Designing a minibinder against a Nitrospina HPt domain

An arginine, with an aspartate about a helical turn away, marks one end of the site on this target, an HPt domain-containing protein from Nitrospina. The rest of the largely helical surface offers tyrosines, serines, leucines and prolines, with a glutamate near the other end. Every structure and binding effect described here is computed, and none is an experimental finding.

Target sequence: MNQPNPSPEKIPVLIPKELSPLIPGYLDDRRQDVERMRAFLEQNDFATLKNLAHMIKGSGASYGFEELSYLGEVLETAADNEPEKIKPTLERMVRYLDNVEIEYV

Starting binder sequence: NGERGAEFIMSLPPREKRLMARFVKELIEDGVDSVDEALERFIEFAEENGLDVSPEEAEEIASDLFDFKEMLEEVFPDKAEPILDDLASQ

Predicted starting complex, target first:
């Protein structure tokens, strides 16, 4: 059975056009947050990492980035209990940021 | 429309961006519904926070921020606070 080649997963996100000026900065800040959280992980600063993850969880859904909210929740929980999950989850966050495809509506 | 206010905020250095987001949040919380009141409040806010703005700049900024507030309340009434909190977290 010949299934079509899977496309690179592009993740469509519909965002009201009135927010478009905010979006590039929002996404750039999330990329910086990944780097900050990598540094906090190296320093074993789980409390600061947890606070940043909590903010990502809250803001992601507000803009329409539901996966960011989910990953923020995973990071927030992992900071308390499962630090080995932090690095893979940050890698997922980068892949999500690299693959979102925004449609302004 | 509120797009000019959003563009203005995003053009600012982090401290000023945080301050503008806080100002818009205060307008929402206090139920400010006129641009004249927003201007009066912005002039005082700018002085209290050391923002160096001319009277002409204050009028333009307050108008753009008021329009941004109106857009958030009209289009995103349940999400205005989380968006502003994100902008203020820079």

The starting binder is a 90-residue helical protein that meets the target mainly through its first, fourth and fifth helices and nearby loops. Each variant makes one substitution in the parent, meaning the best design so far, and is compared with it.

Gln90→Tyr changes the binder's last residue, which hydrogen-bonds to target Asp29. If this substitution is introduced, binding is predicted to improve. The tyrosine makes no persistent contact of its own, although binder Ile83 now reaches target Ser62. The gain may come from a shift in how the last helix sits, but the contacts do not settle the matter. Tyr90 is carried forward.

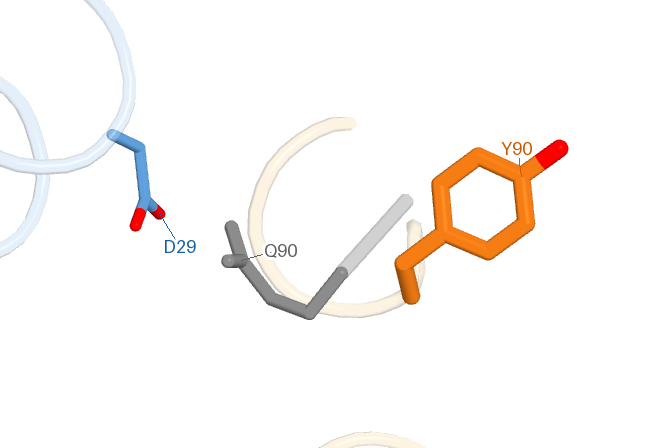
Gln90→Tyr near target Asp29, with the old side chain in gray, the new one in orange and target residues in blue. The close-ups each come from a single predicted structure, whose polar contacts are dashed; some don't hold up in repeat predictions, and the text doesn't count them.

Glu3→Met falls in the binder's first helix, where the glutamate lies against target Glu18. As a variant of the parent, it is predicted to be a stronger binder. Methionine keeps the Glu18 contact and adds target Pro21. It probably helps both by removing a negative charge beside another and by offering the proline ring a flexible, nonpolar partner. Met3 joins the parent.

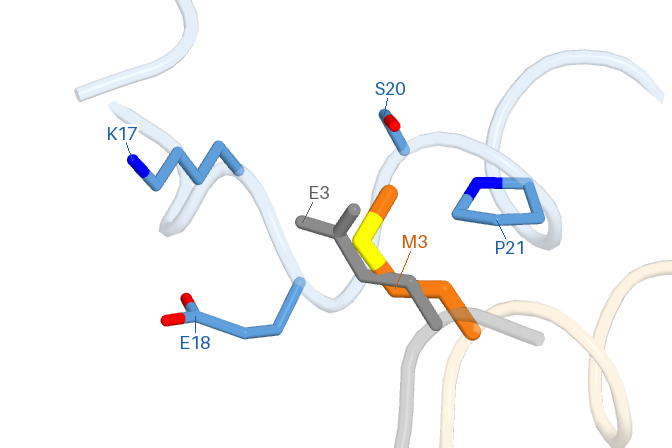
Glu3→Met with target Lys17, Glu18, Ser20 and Pro21.

One turn along, Glu7→Tyr replaces a binder residue that rests on target Pro21. The prediction flags a possible large loss of affinity. The variant has no reliable placement on the target. Aromatic rings often stack well on proline, but this one may be too bulky or rigid for the space. Glu7 stays.

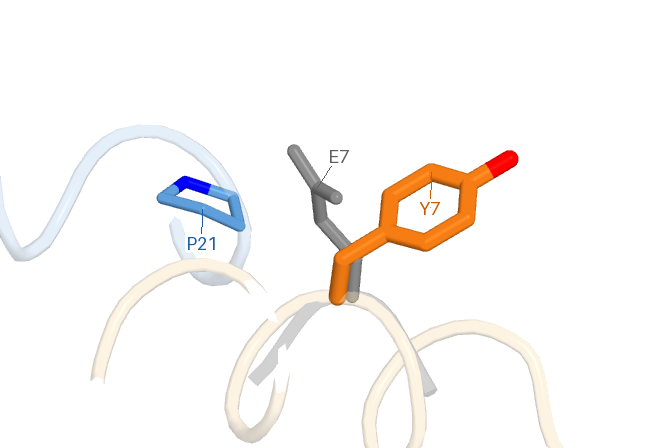
Glu7→Tyr beside target Pro21, with the variant laid onto the parent's pose.

Ile83→Leu alters a residue in the binder's fifth helix that began against target Tyr63 and has since also touched Ser62. With leucine introduced, binding is expected to weaken sharply. No dependable complex emerges. The two side chains are equal in size and similarly hydrophobic, so the position of the branch probably matters to the fit. Ile83 is retained.

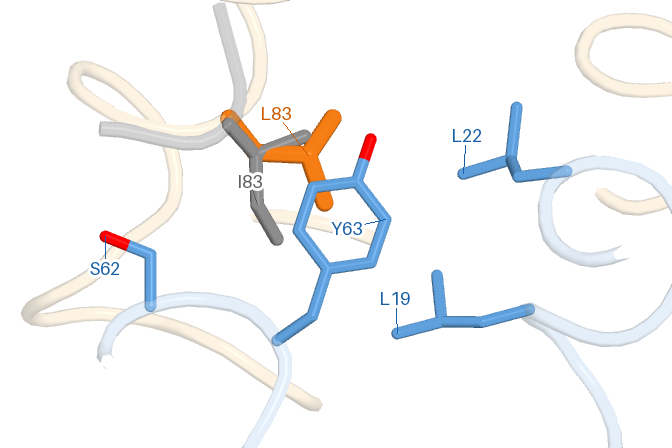
Ile83→Leu among target Leu19, Leu22, Ser62 and Tyr63.

Lys17→Arg is in the binder's second helix, where the lysine only grazes target Asp29. This variant is predicted to be a much weaker binder than the parent. Its position on the target becomes uncertain even though the positive charge is preserved. So faint an original contact does not explain the loss, and the parent keeps its lysine.

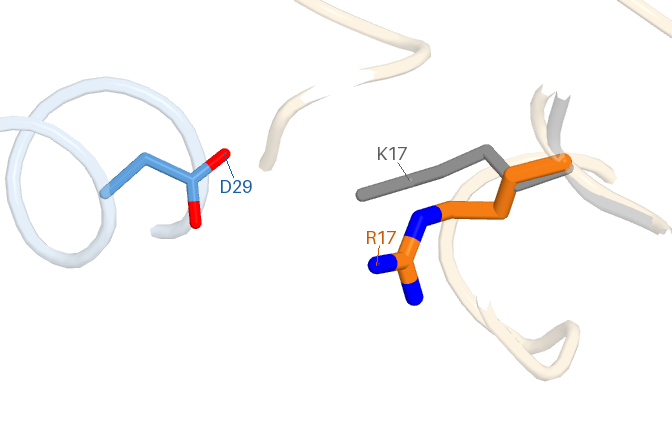
Binder Lys17→Arg near target Asp29, with the variant laid onto the parent's pose.

Asp86→Lys reverses a charge in the binder's fifth helix. The aspartate forms a salt bridge with target Arg30 and a hydrogen bond with Tyr63, and sits against Tyr26, Ser59 and Tyr63. The flag here is a predicted loss of affinity. The binder adopts another pose, with the lysine against target Pro16, Glu18 and Leu19. A positive side chain facing Arg30 would likely disfavor the original arrangement, and the substitution is dropped.

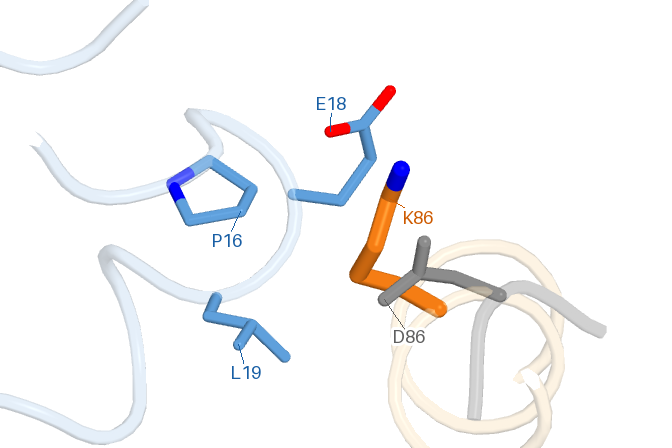
Asp86→Lys with target Pro16, Glu18 and Leu19, the parent laid onto the variant's pose.

Asp86→Ser puts a small, neutral group in place of the same partner of target Arg30 and Tyr63. If it is introduced, the computed binding weakens. The pose again changes, and the serine ends up on target Leu19. Since serine brings no repelling charge, the two variants together suggest that the aspartate's own interactions hold the binder in register. Asp86 remains.

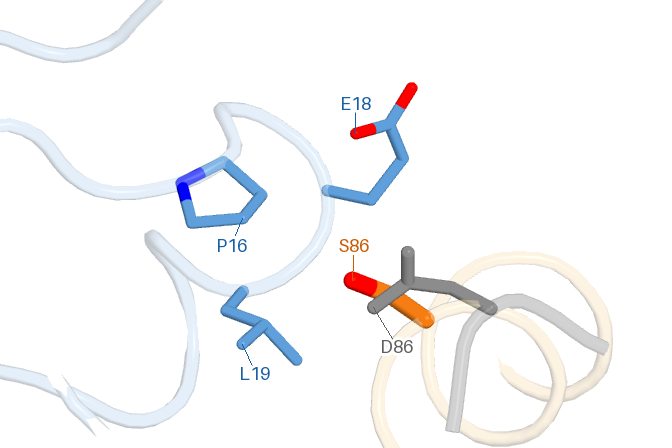
Asp86→Ser with target Pro16, Glu18 and Leu19, the parent laid onto the variant's pose.

Pro82→Ser affects a proline in the binder's fifth helix that brushes target Gly58 and Ser62. The resulting variant is modelled as a far weaker binder. It cannot be placed with confidence. The proline offers little direct contact, so its value may lie in fixing the backbone near the start of the helix. Pro82 is kept.

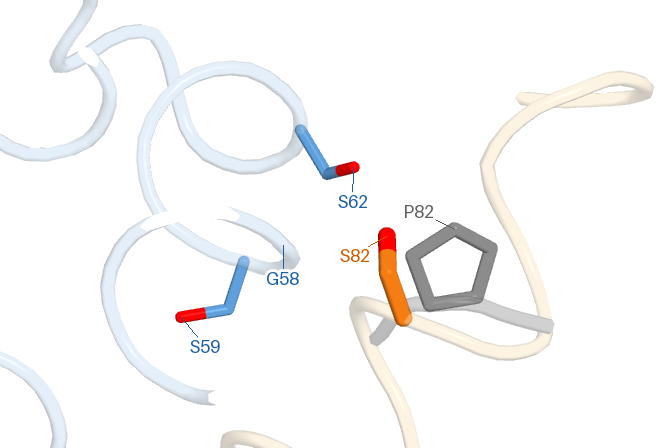
Pro82→Ser near target Gly58, Ser59 and Ser62, with the variant laid onto the parent's pose.

Tyr90→Gln restores the binder's original last residue, in a parent whose tyrosine now hydrogen-bonds to target Asp33. This is flagged in the prediction as a possible affinity loss. The glutamine finds no lasting partner and the binder sits differently. In this parent the tyrosine appears to help secure the end of the last helix, and it stays.

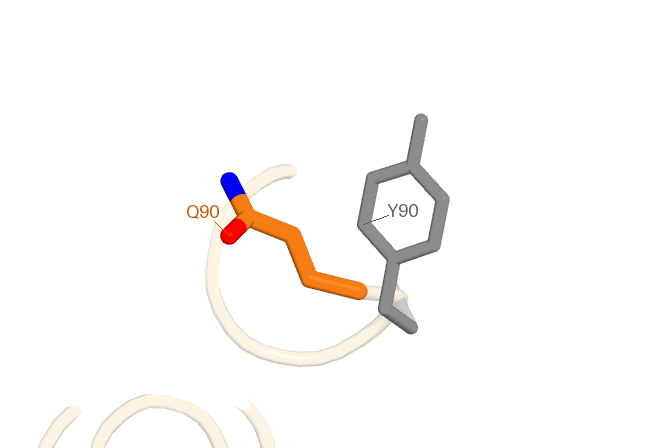
Tyr90→Gln, with the parent laid onto the variant's pose and no target residue close enough to draw.

Met71→Asp changes a residue in the binder's fourth helix that lies along target Glu18. If the aspartate is introduced, binding is predicted to weaken. The new side chain hardly reaches Glu18, and binder Phe68 loses its contact with target Leu22. A short, acidic side chain is probably a poor neighbor for the glutamate, whereas methionine can cover its carbon stem without repulsion. Met71 is retained.

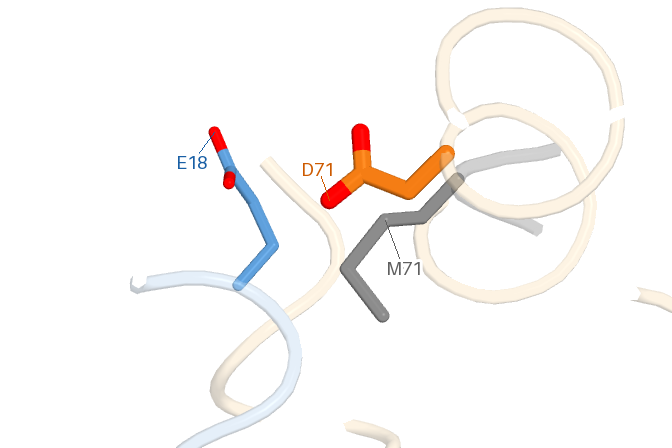
Met71→Asp beside target Glu18.

Phe42→Leu lies in the binder's third helix, where the phenylalanine has no consistent contact with the target. As a variant of the parent, it is computed to bind more strongly. Leucine is no more involved at the interface, so the contacts offer no explanation, though an adjustment in the binder's own packing is possible. Leu42 is carried forward.

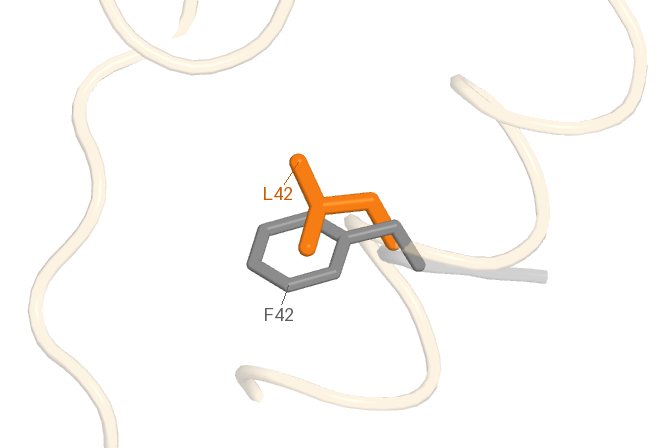
Phe42→Leu, with no target residue close enough to draw.

Met10→Trp enlarges a side chain in the binder's first helix that rests on target Leu22. The model raises a flag for a large affinity loss. It finds no trustworthy pose for this variant. Methionine can bend around a neighboring leucine, while the broad, rigid indole may crowd the two helices apart. Met10 stays.

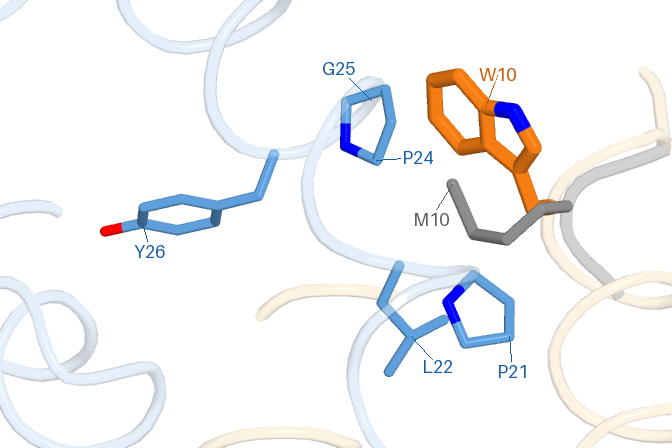
Met10→Trp with target Pro21, Leu22, Pro24, Gly25 and Tyr26.

Ala6→Gly removes a methyl group that the binder's first helix sets against target Pro21 and Leu22. With this substitution, predicted binding falls steeply. Glycine only skims those residues, and far away binder Tyr90 loses its hydrogen bonds to target Arg30 and Asp33 and its packing against Arg30. The methyl probably both fills a small space and steadies the helix, with consequences for how the whole binder sits. Ala6 is kept.

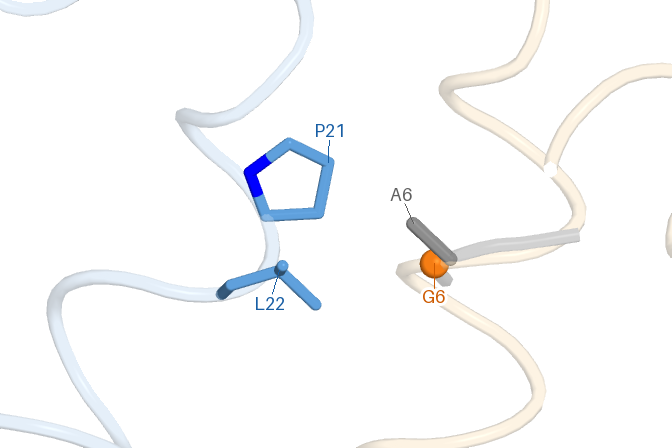
Ala6→Gly against target Pro21 and Leu22.

Lys17→Glu reverses the charge of the binder lysine at the fringe of target Asp29. This variant is expected to be a much weaker binder than its parent. The glutamate makes no stable contact, and binder Tyr90 no longer lies against target Arg30 and Met55. Repulsion from Asp29 may contribute, but arginine also fared badly here, so charge alone cannot account for the preference. The lysine remains.

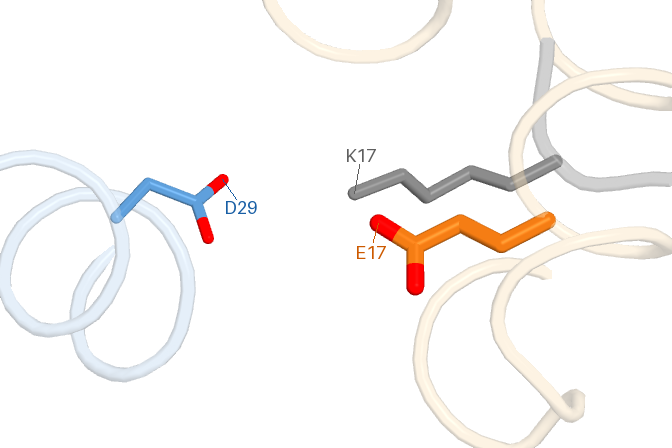
Binder Lys17→Glu near target Asp29.

Lys79→Glu is in the binder loop before the fifth helix, where the lysine leans on target Ser62. The predicted flag is a severe loss of affinity. The variant has no well-defined pose. The lysine had no salt bridge to the target, so the cause is unclear, although its long stem or its charge within an acidic stretch of the binder may matter. Lys79 is retained.

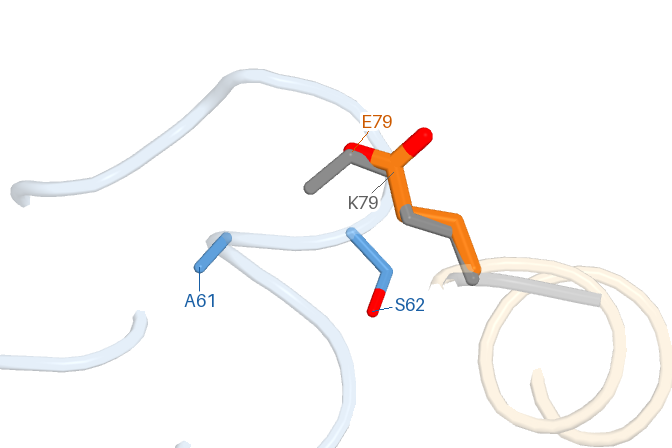
Lys79→Glu near target Ala61 and Ser62, with the variant laid onto the parent's pose.

Tyr90→Leu replaces a binder tyrosine that, in the present parent, hydrogen-bonds to target Arg30 and Asp33 and lies against both, as well as Met55. If leucine is introduced, binding is predicted to become far weaker. The model cannot settle on a complex. A purely nonpolar side chain probably suits this charged patch poorly, since it cannot hydrogen-bond. Tyr90 stays.

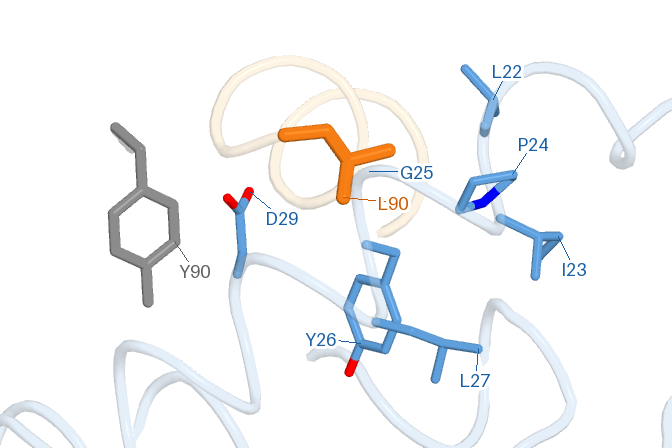
Tyr90→Leu with target residues including Leu22, Tyr26 and Asp29, the variant laid onto the parent's pose.

Phe76→Val shrinks a residue in the loop after the binder's fourth helix that covers target Pro16, Glu18 and Leu19. As a variant of the parent, it is predicted to be a stronger binder. Valine holds only Leu19, but neighboring binder Val75 takes over Pro16 and Glu18, and binder Ile83 picks up target Ser62 again. The smaller side chain seems to let its neighbors settle closer. Val76 joins the parent.

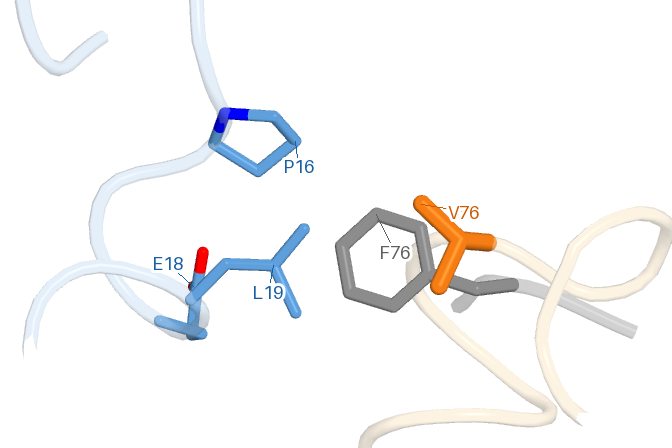
Phe76→Val with target Pro16, Glu18 and Leu19.

Tyr90→Gln now comes in a parent carrying Leu42 and Val76, where the tyrosine hydrogen-bonds to target Arg30 and Asp33 and rests against Arg30 and Met55. The prediction flags little or no change in affinity. Glutamine makes only glancing contact with target Asp29 and Arg30. The same substitution was unfavorable earlier, so the intervening changes may have made the binder less reliant on its terminal residue. With no clear gain, the parent keeps Tyr90.

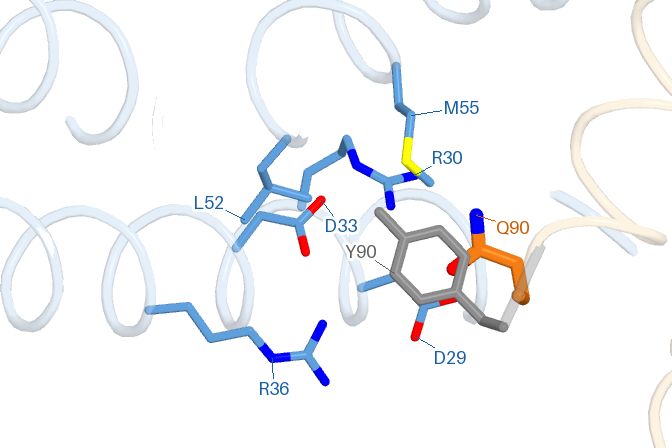
Tyr90→Gln with target Asp29, Arg30, Asp33, Arg36, Leu52 and Met55.

Ser89→Asp adds a charge at the end of the binder's fifth helix, where the serine lightly touches target Met55. If it is introduced, the modelled binding weakens greatly. No convincing pose remains. A carboxylate may be unwelcome both beside the nonpolar methionine and at the C-terminal end of a helix, though the slight original contact leaves this uncertain. Ser89 is kept.

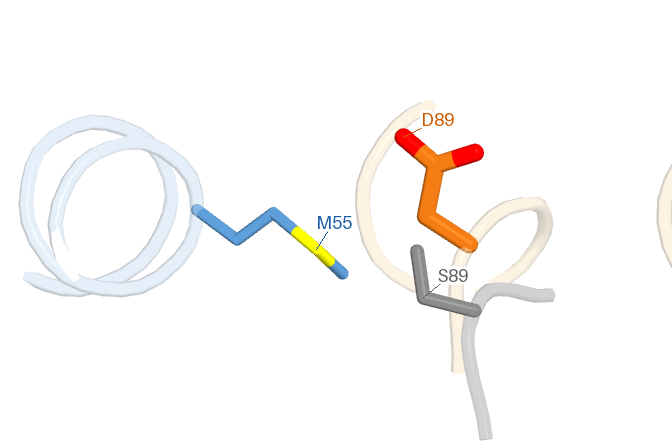
Ser89→Asp beside target Met55.

The best design overall carries Glu3→Met + Phe42→Leu + Phe76→Val + Gln90→Tyr. It is predicted to bind far better than the starting design, and its interface is modelled with confidence.

Final binder sequence: NGMRGAEFIMSLPPREKRLMARFVKELIEDGVDSVDEALERLIEFAEENGLDVSPEEAEEIASDLFDFKEMLEEVVPDKAEPILDDLASY

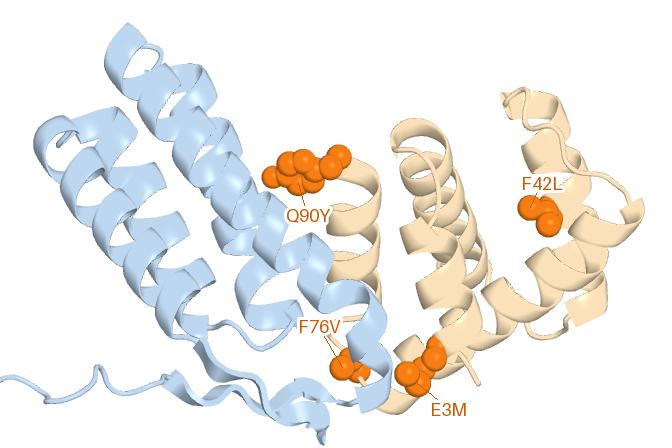
The final complex, with the target in pale blue, the binder in pale orange and the side chains that differ from the start as orange spheres.

The predictions favor a binder that pairs a polar anchor with closely fitted nonpolar packing. The anchor is an aspartate at binder position 86, engaging target Arg30 and Tyr63. Beside it, position 83 favors isoleucine over leucine against target Leu19, Ser62 and Tyr63. At binder position 90, tyrosine can reach target Arg30, Asp33 and Met55. Glutamine does about as well in the final background and leucine fared badly, which points to a side chain able to hydrogen-bond.

Across target Pro16, Glu18, Leu19, Pro21 and Leu22, the predictions favor small or flexible nonpolar side chains: methionine at binder positions 3, 10 and 71, alanine at 6, and valine at 76 alongside Val75. They disfavor the aromatic rings tried at 7 and 10, glycine at 6, and acidic residues at 3 and 71, which face target Glu18. Leucine is preferred to phenylalanine at binder position 42, away from the interface. Binder Lys17, Lys79, Pro82 and Ser89 are best left alone despite their modest contacts, and the predictions weigh particularly against new negative charge at 17, 79 and 89.